# Edits to a nanobody modelled against a *Pelistega suis* HicA family toxin

Target, a type II toxin-antitoxin system HicA family toxin: MSTIEKLYERLRKIPPPKDFKFEQLITLLTHFGCSLHEQRGGSSHKYFIFNSSRYGIVRLDMAKPHPSSNLKPYQIKAALLFINKYGII

Starting nanobody: QVQLQESGGGLVQAGGSLRLSCAGSGRIGSDYIVAWFRQAPGKEREFVSSIEMSNGKTVYRDSVKGRFTIARDNAANAVYLQMNSLKPEDTAVYYCAAYEYGARDLYWGQGTQVTVSS

Folding the sequences together gives this model.
Amino acid sequence: MSTIEKLYERLRKIPPPKDFKFEQLITLLTHFGCSLHEQRGGSSHKYFIFNSSRYGIVRLDMAKPHPSSNLKPYQIKAALLFINKYGII
Amino acid sequence: QVQLQESGGGLVQAGGSLRLSCAGSGRIGSDYIVAWFRQAPGKEREFVSSIEMSNGKTVYRDSVKGRFTIARDNAANAVYLQMNSLKPEDTAVYYCAAYEYGARDLYWGQGTQVTVSS
Repeated sequence: MSTIEKLYERLRKIPPPKDFKFEQLITLLTHFGCSLHEQRGGSSHKYFIFNSSRYGIVRLDMAKPHPSSNLKPYQIKAALLFINKYGII
Repeated sequence: QVQLQESGGGLVQAGGSLRLSCAGSGRIGSDYIVAWFRQAPGKEREFVSSIEMSNGKTVYRDSVKGRFTIARDNAANAVYLQMNSLKPEDTAVYYCAAYEYGARDLYWGQGTQVTVSS
């Protein structure tokens, strides 16, 4: 089982992991064709872009968590909904 | 903030070709993705093709792959959609859209009509 497959399995765990890093989400989503960008005027406000052949340009907005880089449960849920809606993985 | 204008639409027989242009009033720089969408009467607007201006990476809707080619022309500050082997189902208003990194919304052009007769 690949490192990417292990990351996705962890992301889907119930209850959601408390130690899933924002950087691991970057690794996962960029592997499947997303790119990470910053919102104008806010360095903590980031978003992922996926260029769907079916839906066109779609995005997932996400604030980098602080003080740790651990994703909050609502961020994990948002990431999973985004993945499922647009068939990213 | 860029303003977009489409041109090159028209009436063409099935099997024919058209080249659409999307010109910007401001610079379409490397921080943009430019896309073509289309909308036929009574249907939802659908994605056709896109190009990342930074690296030239292209994406195509499956139904146009191999027939349509999106390309950028930095000197002309424009993006083109070459449409070959046109079919009646390609009939639609074609819209150019630009996504600037950091912006929340797409910038849209006014649309250009493409009509393919059998």

The site on the target comprised strand residues His37, Glu38, Tyr47, Ile49, Asn51, Ile57 and Arg59, and loop residues Gln39, Arg40 and Ser52 to Gly56. All structures and binding changes below were computed, not observed in experiments. Numbering is sequential along each chain and follows no antibody scheme.

Each mutant was made from, and compared with, the best design so far, called the template. The first template was the starting nanobody, which could not be placed reliably on the target.

## 1. L106I

With L106I in CDR3, the binder was predicted to hold the target more loosely. The edit only moved the branch point of a hydrophobic side chain. Neither version had a dependable binding mode, so contacts could not explain the decline, and Leu106 was kept.

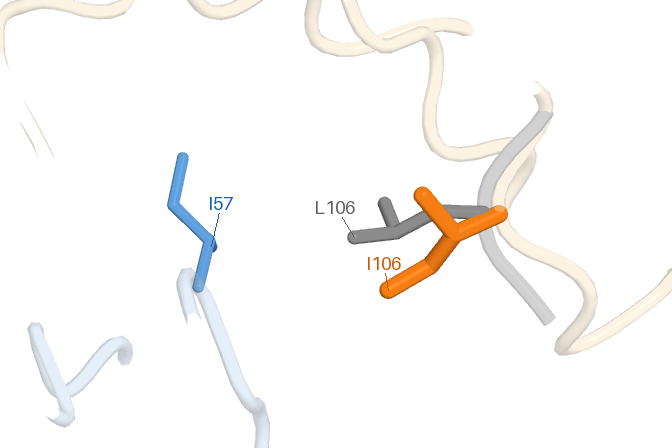
L106I near target Ile57, with the old binder laid onto the new pose (old side chain gray, new one orange, target residues blue). Throughout, dashed lines are the polar contacts of just the one model drawn; a bond that most other predictions lack is treated as absent in the text.

## 2. R104P

Following R104P in CDR3, the complex showed impaired predicted binding. Proline removed a positive charge and a backbone hydrogen-bond donor, but with both poses uncertain, neither loss could be blamed. The template was unchanged.

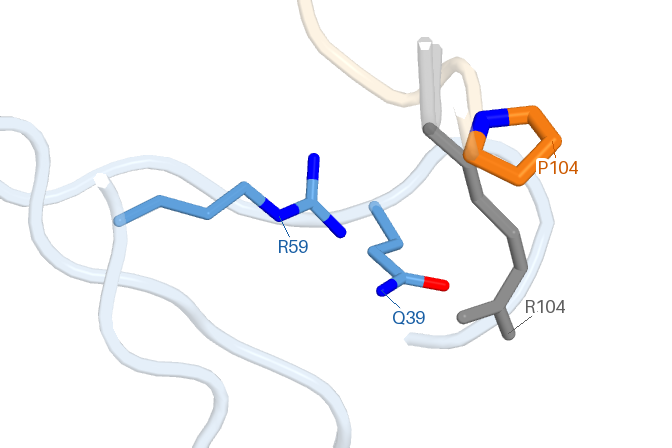
R104P with target Gln39 and Arg59.

## 3. S50R

S50R in CDR2 appeared to lower the computed affinity. A small hydroxyl side chain became long and cationic, and the binder still found no settled position from which a cause could be read. Ser50 stayed.

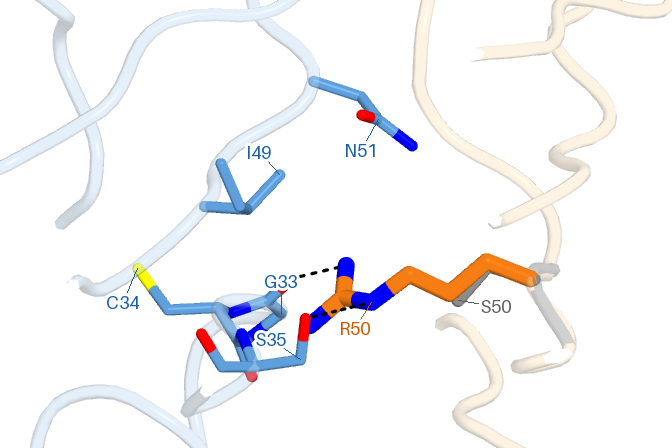
S50R with target Gly33, Cys34, Ser35, Ile49 and Asn51, the old binder laid onto the new pose.

## 4. I33T

The complex bearing I33T in CDR1 was predicted to be looser than with the template. Threonine offered less hydrophobic surface than isoleucine, although any link to the outcome was speculative without a trustworthy pose. Ile33 was retained.

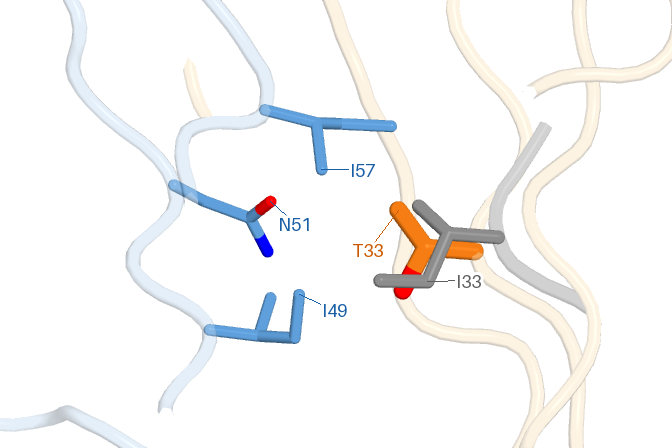
I33T with target Ile49, Asn51 and Ile57.

## 5. R104Y

Modelled binding after R104Y deteriorated. Like proline, tyrosine removed the charge at this CDR3 position and left the binder's placement unresolved, so no contact accounted for the result. The starting nanobody remained the template.

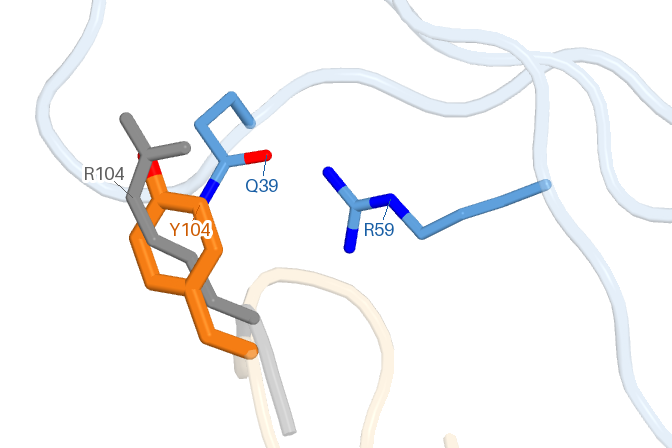
R104Y with target Gln39 and Arg59.

## 6. V59T

V59T in CDR2 greatly strengthened the predicted interaction. The binder now adopted a well-defined pose, with Thr59 resting against target Asn51 and Ser53. Threonine kept valine's branched shape while replacing a methyl with a hydroxyl, which plausibly suited these polar neighbours, although no hydrogen bond was assigned to it. This mutant became the template.

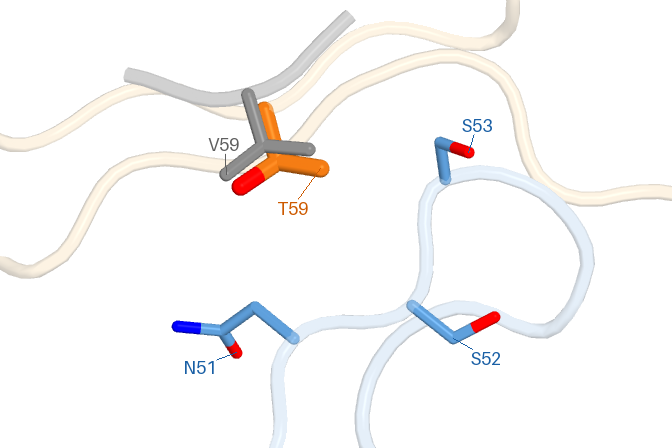
V59T with target Asn51, Ser52 and Ser53.

## 7. T59R

With T59R, the binder was predicted to bind far more loosely. The fit of Thr59 against target Asn51 and Ser53 gave way to an uncertain pose. Arginine, though polar, was probably too long and flexible to stand in for a compact side chain. Thr59 was kept.

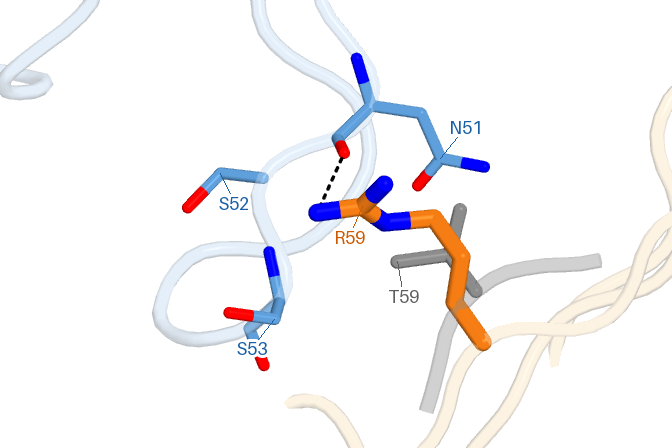
T59R with target Asn51, Ser52 and Ser53.

## 8. S54G

Following S54G in CDR2, computed binding was essentially unchanged. Neither serine nor glycine touched the target consistently, in keeping with a position outside the interface. The edit was not carried forward.

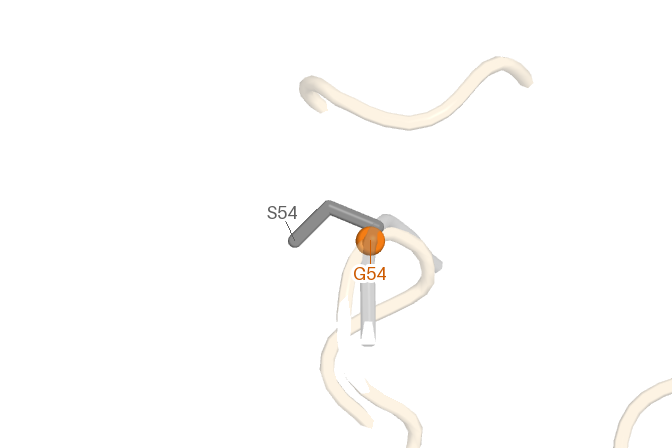
S54G, with no target residue close enough to be drawn.

## 9. T59S

T59S left the predicted affinity much lower. Serine kept the hydroxyl but lacked threonine's methyl, and the defined pose against target Asn51 and Ser53 disappeared. Together with valine and arginine, this suggested that the position needed both a small branched shape and a polar group. The template stood.

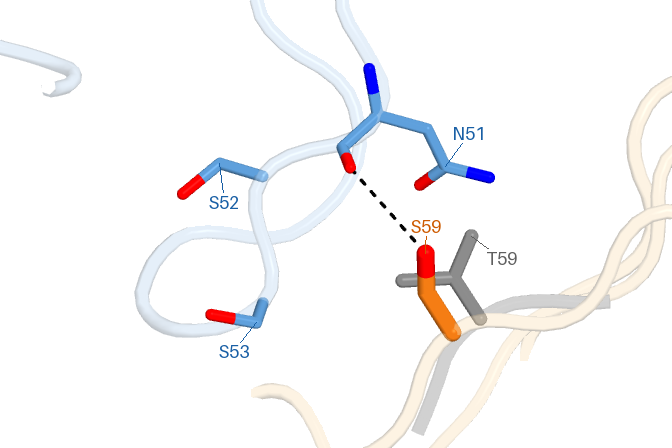
T59S with target Asn51, Ser52 and Ser53.

## 10. Y99E and Y101F

The complex carrying both Y99E and Y101F in CDR3 was expected to be far looser than with the template. Binder Tyr99 had lain against target Ile49 and Ile57 and hydrogen-bonded to Arg59, while binder Tyr101 had leaned on target His37. The mutant could not be positioned reliably. Putting a carboxylate beside two isoleucines was a plausible cause, but the loss of the Tyr101 hydroxyl was not tested separately. Neither edit was kept.

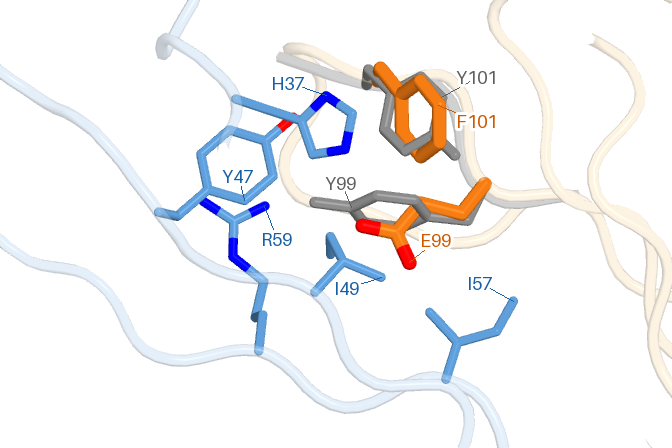
Y99E and Y101F with target His37, Tyr47, Ile49, Ile57 and Arg59.

## 11. A103E

Predicted binding after A103E in CDR3 improved greatly. Ala103 had offered only a backbone hydrogen bond to target Arg59. Glu103 preserved it, and also lay along target Arg40 and formed a salt bridge with it.

Neighbouring residues gained contacts too. Binder Tyr99 hydrogen-bonded to target Tyr47, and the backbone of binder Gly102 bonded to target Gln39 and to the Arg40 backbone. The charge pair seemed to anchor the loop and let it settle more closely on the target. This mutant became the template.

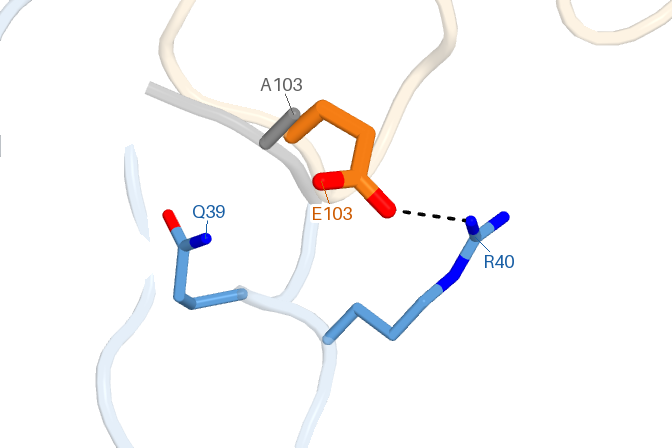
A103E with target Gln39 and Arg40.

## 12. Y99V and Y101W

Together, Y99V and Y101W sharply weakened the modelled interaction. Binder Tyr99 had hydrogen-bonded to target Tyr47 and Arg59 and nestled against Tyr47, Ile49 and Ile57, while binder Tyr101 had met target His37. The mutant lacked a credible pose. Valine was short and had no side-chain hydrogen-bonding group, and tryptophan may have been too bulky, but their effects could not be separated. Both tyrosines stayed.

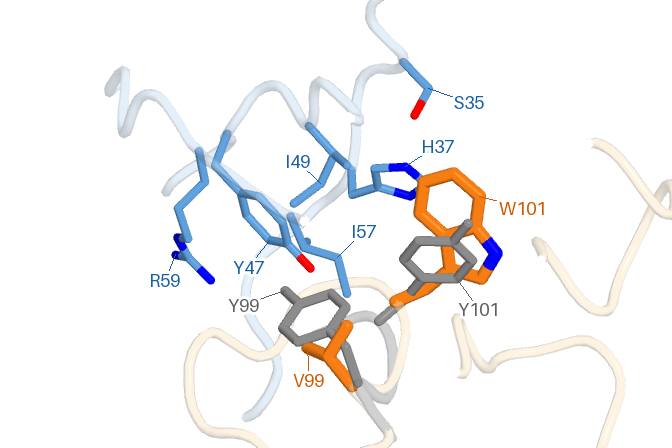
Y99V and Y101W with target Ser35, His37, Tyr47, Ile49, Ile57 and Arg59, the mutant laid onto the earlier design's pose.

## 13. Y101K

With Y101K, the binder was predicted to hold the target far less tightly. A ring that had rested on target His37 became a flexible cationic chain, and the pose became uncertain. This single edit showed that the position mattered in its own right, perhaps because a flat ring suited the histidine. Whether any other ring would serve remained open, and Tyr101 was retained.

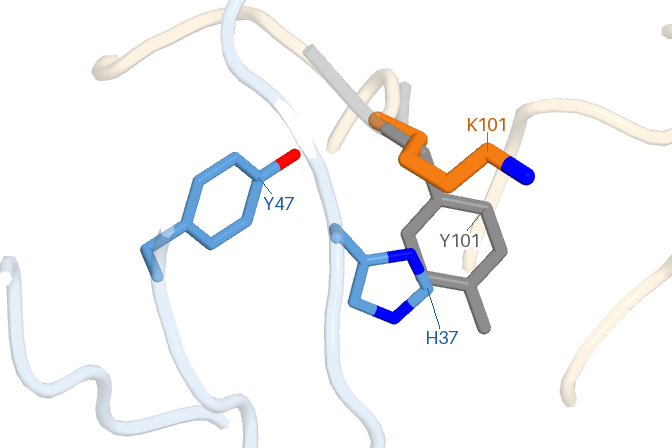
Y101K with target His37 and Tyr47.

## 14. Y99K

Following Y99K, computed binding was severely impaired. Lys99 still touched target Ile57, but lost tyrosine's contacts with Tyr47 and Ile49 and its hydrogen bonds to Tyr47 and Arg59. It also brought a positive charge close to target Arg59. Poorer packing and repulsion probably both contributed, and the edit was discarded.

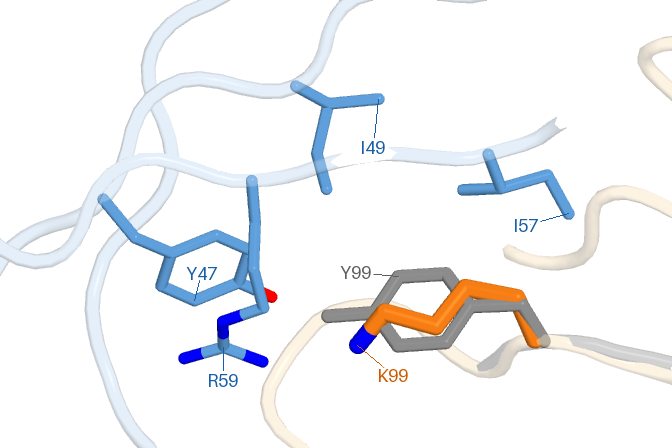
Y99K with target Tyr47, Ile49, Ile57 and Arg59.

## 15. Y99H and R104K

The combination of Y99H and R104K appeared to raise the predicted affinity. His99 preserved tyrosine's packing against target Tyr47, Ile49 and Ile57 and its hydrogen bond to Tyr47, though not the bond to Arg59. Binder Arg104 had formed a salt bridge with target Asp61 while sitting near the like charge of target Arg59. Lys104 did neither, and hydrogen-bonded to Arg59 through its backbone. Binder Gly102 lost its bond to target Gln39.

Reduced repulsion may have outweighed the lost bonds, but neither edit was tested alone, so the gain belonged to the pair. This mutant became the template.

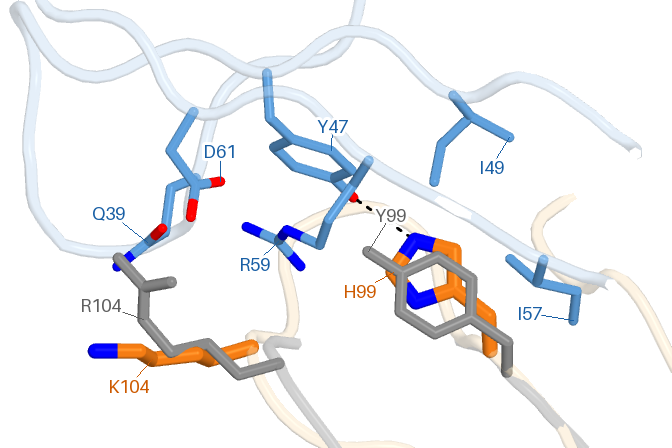
Y99H and R104K with target Gln39, Tyr47, Ile49, Ile57, Arg59 and Asp61.

## 16. E103F

The complex bearing E103F was predicted to be looser than with the template. Phe103 lay against target Arg40 and kept the backbone hydrogen bond to Arg59, but could not replace glutamate's salt bridge. Binder Glu100 also lost its salt bridge with Arg40. As with alanine, an uncharged residue seemed to serve this arginine less well, and Glu103 was kept.

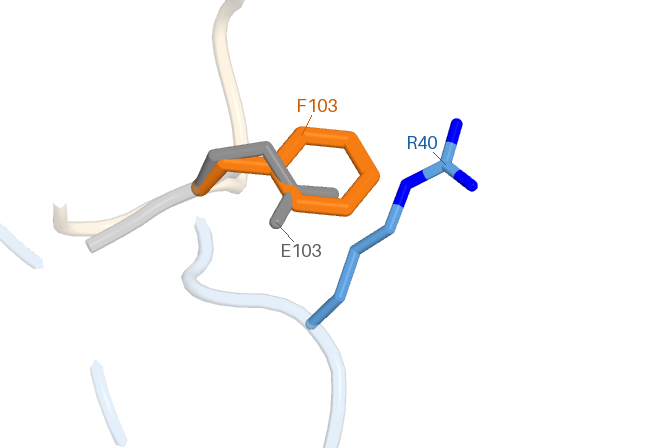
E103F with target Arg40.

## The best design

The best design was mutant 15, which carried V59T, Y99H, A103E and R104K. It had a confidently modelled interface and was predicted to bind far better than the starting nanobody.

Final sequence: QVQLQESGGGLVQAGGSLRLSCAGSGRIGSDYIVAWFRQAPGKEREFVSSIEMSNGKTTYRDSVKGRFTIARDNAANAVYLQMNSLKPEDTAVYYCAAHEYGEKDLYWGQGTQVTVSS

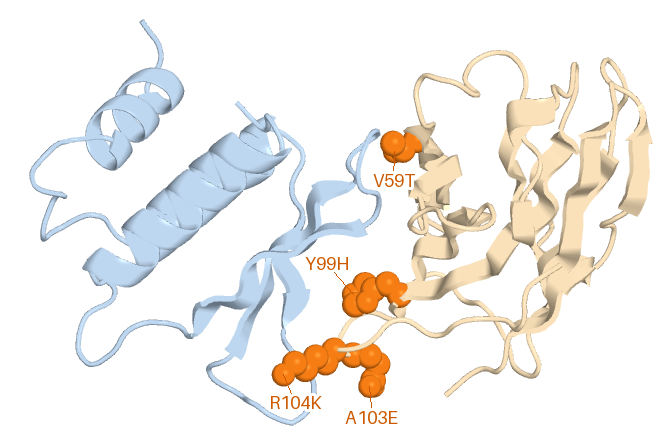
The final complex, with the target pale blue, the binder pale orange and side chains that differ from the start as orange spheres.

## What the predictions favored

The predictions favored an interface carried largely by binder positions 99 to 104 in CDR3. Position 99 did best with a hydrogen-bonding ring, histidine or tyrosine, against target Tyr47, Ile49 and Ile57. Position 101 did best with tyrosine against target His37. Glutamate at 103 paired with target Arg40, as did binder Glu100. The loop's backbone bonded to target Arg40, Tyr47 and Arg59, and lysine at 104 was favored in combination with His99.

Outside CDR3, binder position 59 called for a small, branched, polar side chain beside target Asn51 and Ser53, which only threonine supplied among those tried. Binder Ile33 touched target Ile57, framework Phe47 covered target Ser53, Tyr55 and Gly56, and binder Glu52 hydrogen-bonded to target Asn51, although those last two binder positions were never varied.

The predictions argued against lysine at binder position 99 or 101, against replacing both rings with Glu99 and Phe101 or with Val99 and Trp101, against removing the negative charge at 103, and against valine, serine or arginine at 59.